# An antibody Fv against a DUF3052 domain-containing protein

The starting design is an antibody Fv whose heavy and light chains both rest on a DUF3052 domain-containing protein from an unclassified Stygiobacter. Every structure and every effect on binding described here is computed, not measured.

Target sequence: MQAYWNTPLPQKLGLKENSIVGLIDPPRKLKEILGELPQGVKLVKNPKKQCELFLLFTLFMGGLESNFDEMNKLLSEKGSVWILWPKKTSGIESDLNQNEVRNYGLARGFVDYKVCSFDETWSGLKFCRRKK

Starting design: VH: EVQLQESGPSLVKPSQTLSLTCSVTGDSNRRLSWSWIRKFPGNKLEYMGYIDYEGKAKYHPSLKSRISITRDTSKNQHYLQLSSVTTEDTATYYCANLRLYYWGEGTLVTVSA VL: DIVLTQSPATLSVTPGDSVSLSCRASQSVGIFVHWYQQKSHESPRLLIKYSEKLLSGIPSRFSGSGSGTDFTLSINSVETEDFGMYFCQQAYSMLFTFGGGTKLEIK

A model of the two together, with the target as the first chain:
Amino acid sequence: MQAYWNTPLPQKLGLKENSIVGLIDPPRKLKEILGELPQGVKLVKNPKKQCELFLLFTLFMGGLESNFDEMNKLLSEKGSVWILWPKKTSGIESDLNQNEVRNYGLARGFVDYKVCSFDETWSGLKFCRRKK
Amino acid sequence: EVQLQESGPSLVKPSQTLSLTCSVTGDSNRRLSWSWIRKFPGNKLEYMGYIDYEGKAKYHPSLKSRISITRDTSKNQHYLQLSSVTTEDTATYYCANLRLYYWGEGTLVTVSA
Amino acid sequence: DIVLTQSPATLSVTPGDSVSLSCRASQSVGIFVHWYQQKSHESPRLLIKYSEKLLSGIPSRFSGSGSGTDFTLSINSVETEDFGMYFCQQAYSMLFTFGGGTKLEIK
Repeated sequence: MQAYWNTPLPQKLGLKENSIVGLIDPPRKLKEILGELPQGVKLVKNPKKQCELFLLFTLFMGGLESNFDEMNKLLSEKGSVWILWPKKTSGIESDLNQNEVRNYGLARGFVDYKVCSFDETWSGLKFCRRKK
Repeated sequence: EVQLQESGPSLVKPSQTLSLTCSVTGDSNRRLSWSWIRKFPGNKLEYMGYIDYEGKAKYHPSLKSRISITRDTSKNQHYLQLSSVTTEDTATYYCANLRLYYWGEGTLVTVSA
Repeated sequence: DIVLTQSPATLSVTPGDSVSLSCRASQSVGIFVHWYQQKSHESPRLLIKYSEKLLSGIPSRFSGSGSGTDFTLSINSVETEDFGMYFCQQAYSMLFTFGGGTKLEIK
């Protein structure tokens, strides 16, 4: 019953049919967390070609910087990135929170426009490039 | 307070595998990552690798063919194995958490015939 | 791999002198450099994180600066307890690296 009231995570993330999604440092259980994907969605670890959407997982500000640099080299002009960090309640060692992630994205010339509880472990902010 | 203690043999013969244990004690309920670092006789530090919160290990490329880092969460222990050692592997070996800045006391391992 | 080059290799000083230790990275690492002190028979001790943030309990005579590729640790009026090894460490990459170290010795 509860599941019928919640939008499926792939839909919340903006995963569309036949889309290619770049993954940076994904958790081992990512496919389990995402559940059933739209038809033709491809999840690509360490992509070598441009992507329209990235899921960027990070634990620390230094890792965020290096992971963002990697993502940004391959993000399309109109592409988006979900930056995902662990919730405090997960117990995972991290120095990140929503304010730190938001401020980082803004400083890189991106703007956040969507927030999501990814699961019980991860929180996320979706960013696109600042227009102009 | 979190404390780290390295243990294992102090003398290893060339071509053997060096095996060390890091025992973690203290008040830590966090899912932490653990690193291995060594200090050579000339006082140079080398970061060897780490094991992350999921149990995935990452290794410095120069050691990748010879190194294994594993853990046993039920014992609060982490392990280093370095195969095919030579005298150049003589060093003081430390386990650490470099995000919370916990270091073990270090253990000297000498590789000689 | 990110190589950190520390200079000088050795500094011989008299207590009361002020010194600066250099760390240069082979590529930009932003502000993600830490500085450690290691005295004889001790484990490394963190002094400064993120280039310039002094840890609680570290004397104010220590300071750090720099970003990108060039970083400096400064000690204002060296005390006898400061002699030992100093290492920089980059924390930009998940696989950290250390500099070759600078030995601060009495002379």

Numbering is sequential along each chain. Binder residues are marked heavy or light, and all others belong to the target.

The heavy chain holds the target loop from Gly91 to Glu93. Heavy Arg31 pairs with its backbone, heavy Ser33 and Asn97 hydrogen-bond to Glu93, and heavy Arg99 lies against Phe60 and Glu93. Heavy Tyr53 rests on target Leu59 and Ile92, while heavy Glu54 and Lys56 meet Arg28. Light Phe32 and Tyr92 cover the target helix around Glu65, and light Tyr50 hydrogen-bonds to Asp95.

## The target loop around Glu93

Q: How does heavy Ser33Asp/heavy Arg99Met/light Tyr50Lys compare with the start?

A: It ranks far worse. No reliable pose emerges, so only the old contacts offer clues. Aspartate would put a negative charge where heavy Ser33 bonded to target Glu93, just as methionine removes a positive charge nearby. Repulsion is plausible, though light Tyr50, the partner of Asp95, is also gone.

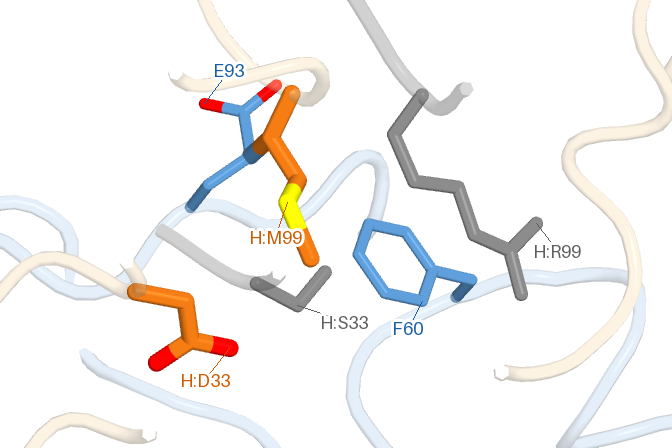
Heavy Arg99Met and Ser33Asp near target Phe60 and Glu93, with old side chains gray, new ones orange and target residues blue. Throughout, dashed lines are the polar contacts of just the one model drawn; the text counts only contacts that most of the models share.

Q: What follows from heavy Arg31Lys/heavy Lys56Pro/heavy Leu100Ile?

A: Predicted binding is reduced. Heavy Lys31 keeps the arginine's contacts, and heavy position 100 still only grazes Glu93. Heavy Pro56, however, hardly reaches Arg28. Heavy Gly55 gains a bond to Arg28, but heavy Glu54 loses its bond to that residue's backbone and its contact with Pro27, and heavy Tyr53 leaves Leu59. The rigid proline may be reshaping this binder loop.

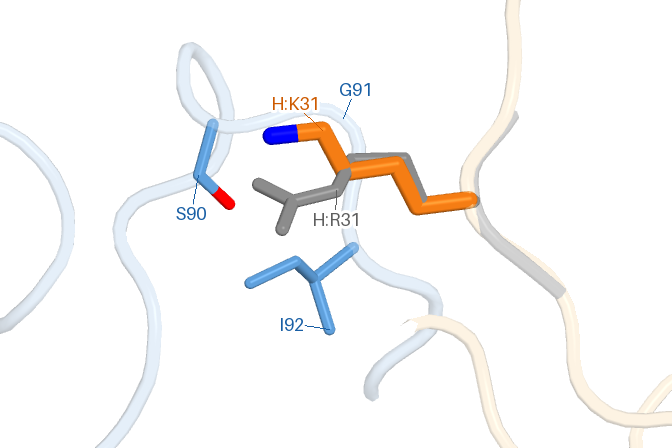
Heavy Arg31Lys beside target Ser90, Gly91 and Ile92.

Q: How does heavy Arg31Ile/heavy Arg99Val/light Tyr50Leu fare?

A: It comes out far behind in the prediction. Heavy Ile31 touches Glu93 but no longer pairs with the target backbone, heavy Val99 scarcely reaches Phe60 or Glu93, and light Leu50 cannot hydrogen-bond to Asp95. Heavy Ser33 also loses its bonds to Glu93. Despite new contacts elsewhere, these hydrophobic replacements appear to serve the polar loop poorly.

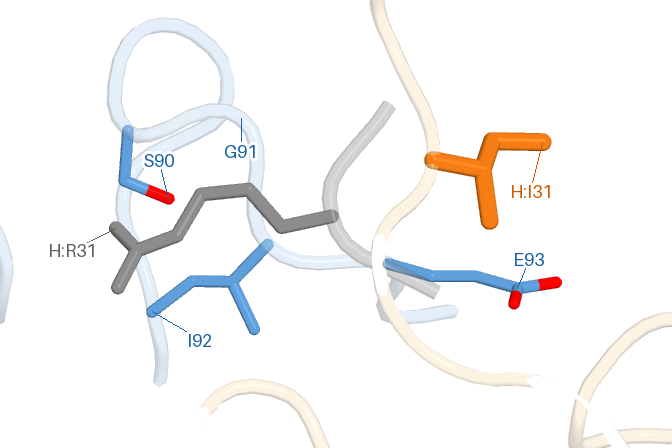
Heavy Arg31Ile with target Ser90, Gly91, Ile92 and Glu93.

## The helix around Glu65 and the Leu59–Ile92 patch

Q: What does heavy Leu100Ile/light Phe32Asp/light Met94Leu do?

A: Predicted binding is essentially unchanged. Light Asp32 keeps Gly62 but gives up Met61 and Glu65, while light Tyr50 picks up Met61, perhaps compensating. Heavy Ser33 loses its backbone bond to Glu93, and the other substitutions remain peripheral. The start stays the best design so far.

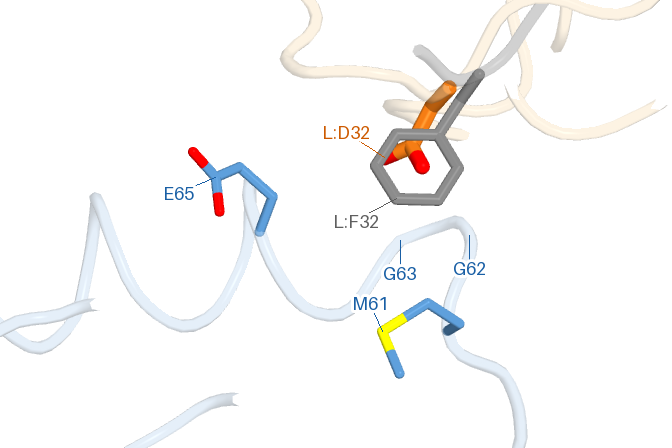
Light Phe32Asp facing target Met61, Gly62, Gly63 and Glu65.

Q: Where does heavy Arg31Ile/heavy Tyr53Phe/light Tyr92Gly rank?

A: It ranks far below the start, and its placement is uncertain. Glycine removes the light-chain ring that lay on Glu65 and Ser66, along with the hydrogen bond to Asp69. Both heavy substitutions alter residues that touched target Ile92, so blame cannot be assigned.

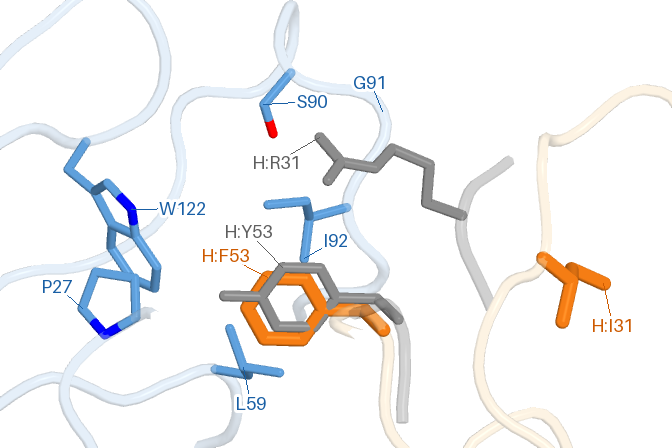
Heavy Tyr53Phe and Arg31Ile laid onto the earlier pose, with target Pro27, Leu59, Ser90, Gly91, Ile92 and Trp122.

Q: What is the result of heavy Tyr53Leu/heavy Arg99Ile/light Tyr92Asn?

A: Predicted binding falls sharply, with no dependable pose. Smaller side chains replace the tyrosines on the Leu59–Ile92 patch and on the helix, and isoleucine offers Glu93 no polar group. Several supports are probably weakened together.

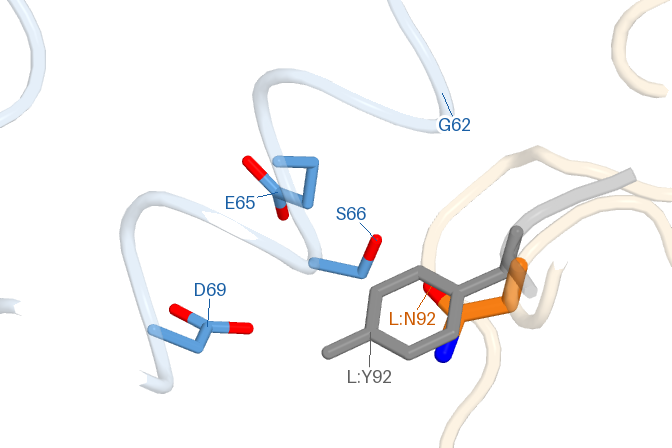
Light Tyr92Asn laid onto the earlier pose, by target Gly62, Glu65, Ser66 and Asp69.

Q: How does heavy Arg31Lys/heavy Tyr53His/light Tyr92Val perform?

A: This design also ranks far worse and cannot be placed with confidence. Heavy Lys31 preserved its contacts earlier, so suspicion falls on the tyrosine replacements. Histidine is smaller and more polar against Leu59 and Ile92, and valine has little reach across the helix.

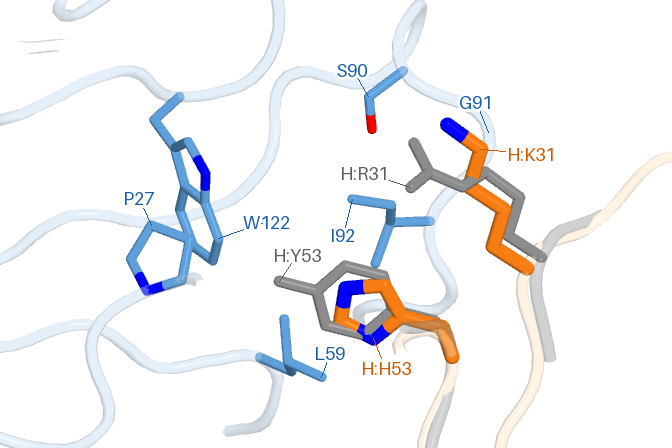
Heavy Arg31Lys and Tyr53His among target Pro27, Leu59, Ser90, Gly91, Ile92 and Trp122.

## Around Phe60, Met61 and Glu93

Q: What happens with heavy Leu98Tyr/heavy Arg99Asn/light Met94Leu?

A: Predicted binding is improved, and all three substitutions are carried forward. The pose shifts. Heavy Tyr98 lies against Phe60, where leucine made no lasting contact, and heavy Asn99 hydrogen-bonds to Glu93 through both backbone and side chain. Light Leu94 now reaches Gly62 and Ser66, light Tyr92 reaches Met61, and light Phe32 reaches target Glu100, though heavy Ser33 loses a bond to Glu93.

Arginine's job seems to be divided between a ring for the ring and an amide for the carboxylate, although no substitution is isolated.

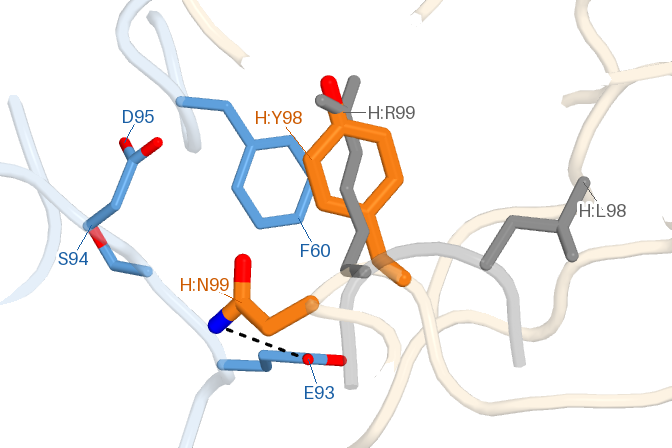
Heavy Arg99Asn and Leu98Tyr with target Phe60, Glu93, Ser94 and Asp95.

Q: On this new base, how does heavy Tyr53Leu/heavy Lys56Asn/light Phe32Tyr do?

A: It falls far behind in the prediction. The pose moves again, and heavy Leu53 holds Ile92 but not Leu59. Heavy Asn56 bonds to Arg28, whereas lysine bonded to the Pro26 backbone, and light Tyr32 trades target Glu100 for Gly62 and Glu65. Heavy Ser33 and Asn99 lose their backbone bonds to Glu93, which may outweigh the contacts gained elsewhere.

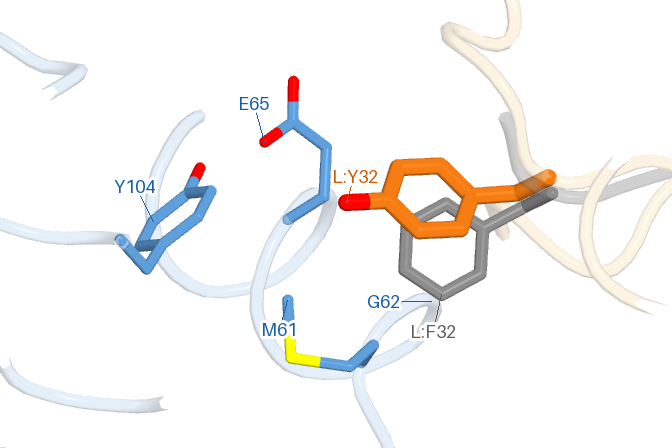
Light Phe32Tyr, with the old binder laid onto the new pose, near target Met61, Gly62, Glu65 and Tyr104.

Q: What comes of heavy Tyr53Ser/heavy Asn99Arg/light Tyr92Asn?

A: It ranks far worse than the best design so far, with no trustworthy pose. Restoring arginine removes the amide that bonded to Glu93. Serine is probably too short to span Leu59 and Ile92, and light Asn92 has no ring to lay over Met61 and Glu65.

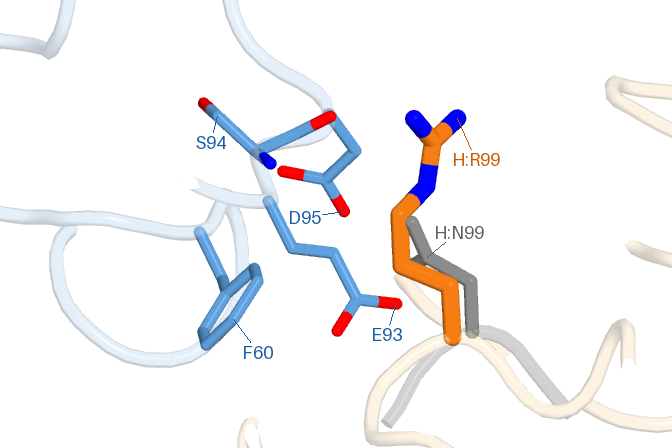
Heavy Asn99Arg laid onto the earlier pose, beside target Phe60, Glu93, Ser94 and Asp95.

## Light CDR3 and the heavy-chain loops

Q: How does heavy Arg31Lys/light Leu55Glu/light Ser93His compare?

A: Predicted binding is reduced. Heavy Lys31 preserves the backbone pairing, heavy Lys56 gains a salt bridge to Asp25, and light Glu55 stays out of contact. Light His93 settles on Glu65 while light Tyr92 loses it. Competition between these neighbours is possible, but the contacts give no clear cause.

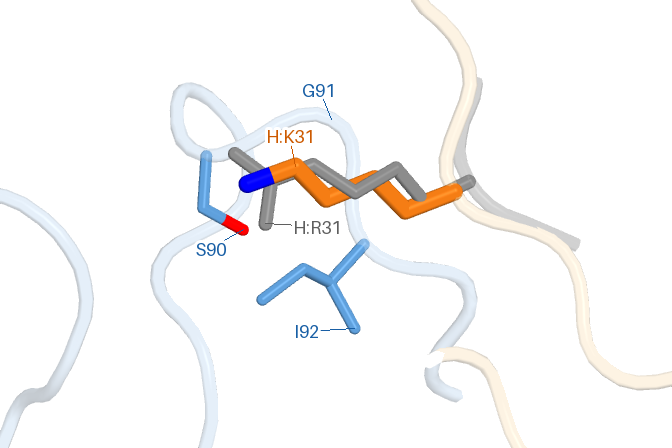
Heavy Arg31Lys next to target Ser90, Gly91 and Ile92.

Q: What about heavy Arg31Lys/light Ile31Asn/light Tyr92Phe?

A: This design comes out ahead in the prediction, and its substitutions are all kept. Light Phe92 retains Met61 and Glu65 and adds Tyr104, suggesting that a plain aromatic ring suits this partly hydrophobic surface. Light Asn31 only brushes target Glu100, as isoleucine did, and light Tyr50 loses its packing on Asp95. Heavy Lys31 and the Asp25 salt bridge also appeared in the previous design, so the light substitutions probably make the difference.

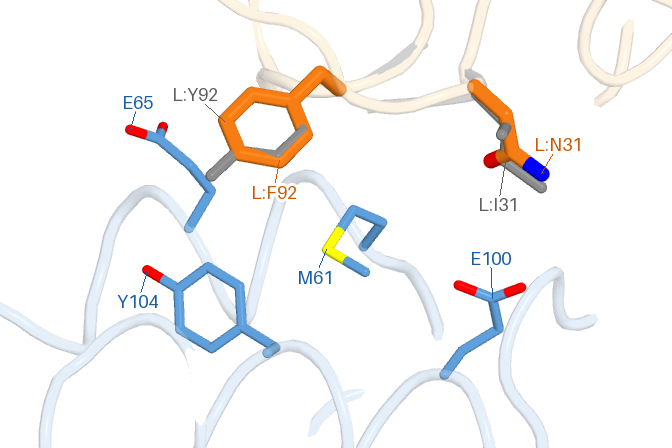
Light Tyr92Phe and Ile31Asn with target Met61, Glu65, Glu100 and Tyr104.

Q: How does heavy Tyr53Phe/light Ala91Val/light Ser93Gly turn out?

A: It ranks far worse than the best design so far. Heavy Phe53 still covers Leu59 and Ile92, light Val91 remains marginal, and light Gly93 gives up a faint touch on Glu65. Heavy Tyr98 loses a backbone bond to Glu93. These modest changes do not explain so large a drop.

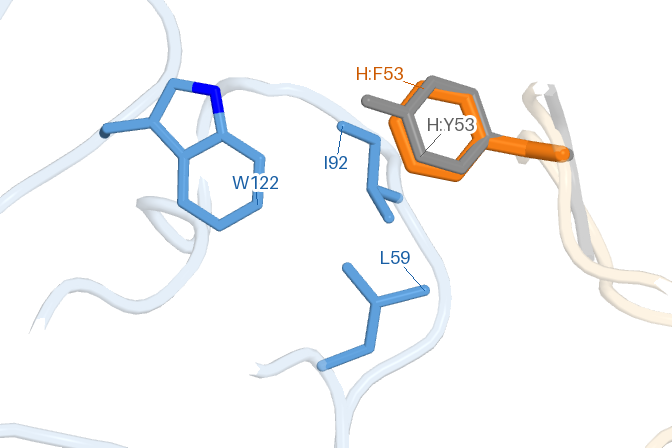
Heavy Tyr53Phe against target Leu59, Ile92 and Trp122.

Q: What is the effect of heavy Leu100Gly/light Ala91Gly/light Phe96Leu?

A: It ranks better, and the substitutions are kept. Each shrinks a side chain with little or no target contact. Heavy Asn99 gains a hydrogen bond to the target Ser94 backbone, and light Tyr50 packs against Asp95 again. The effect is presumably indirect, with less bulk letting the loops settle.

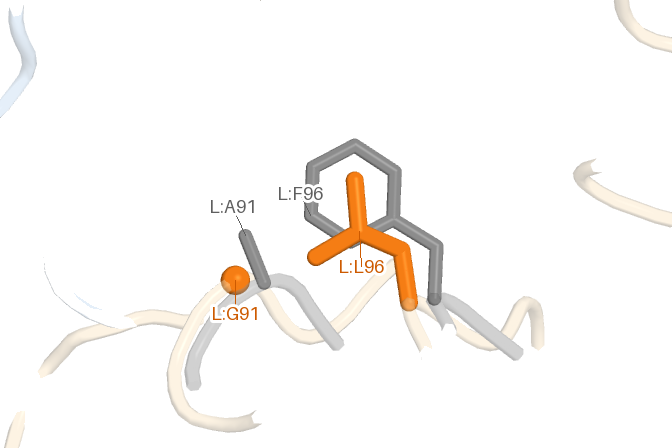
Light Ala91Gly and Phe96Leu, with no target residue close enough to be drawn.

## What the target wants from a binder

That last design is the best overall, ranking far above the start with a confidently modelled interface. It carries heavy Arg31Lys/Leu98Tyr/Arg99Asn/Leu100Gly and light Ile31Asn/Ala91Gly/Tyr92Phe/Met94Leu/Phe96Leu.

Final design: VH: EVQLQESGPSLVKPSQTLSLTCSVTGDSNRKLSWSWIRKFPGNKLEYMGYIDYEGKAKYHPSLKSRISITRDTSKNQHYLQLSSVTTEDTATYYCANYNGYYWGEGTLVTVSA VL: DIVLTQSPATLSVTPGDSVSLSCRASQSVGNFVHWYQQKSHESPRLLIKYSEKLLSGIPSRFSGSGSGTDFTLSINSVETEDFGMYFCQQGFSLLLTFGGGTKLEIK

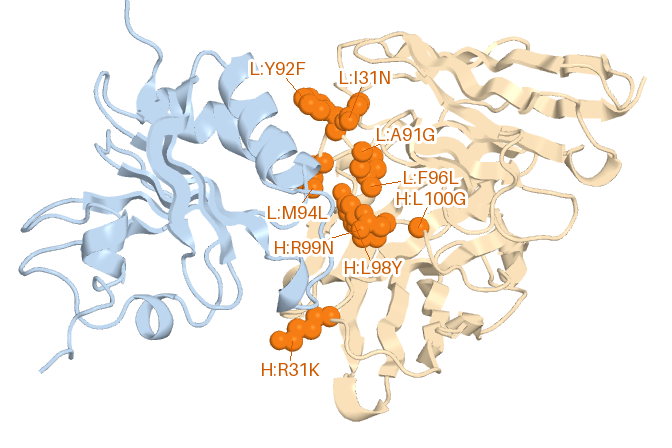
The final complex, with the target pale blue, the binder pale orange and side chains that differ from the start as orange spheres.

The predictions favor surrounding target Glu93 with hydrogen bonds, supplied by heavy Ser33, Asn97 and Asn99, while lysine or arginine at heavy 31 pairs with the loop's backbone. They favor aromatic rings on the hydrophobic surfaces: heavy Tyr53 on Leu59 and Ile92, heavy Tyr98 on Phe60, and light Phe92 on Met61 and Tyr104. At the edges, heavy Glu54 holds Arg28, heavy Lys56 and Lys58 form salt bridges with Asp25, and light Tyr50 bonds to Asp95. Smaller side chains appear to suit heavy 100 and light 91 and 96, at least in combination.

The predictions disfavor replacing heavy Tyr53, even with phenylalanine, or removing the ring at light 92. They also argue against aspartate at heavy 33, proline at heavy 56, isoleucine at heavy 31 and hydrophobic side chains at heavy 99. Because every design changes several residues, each of these preferences is an inference.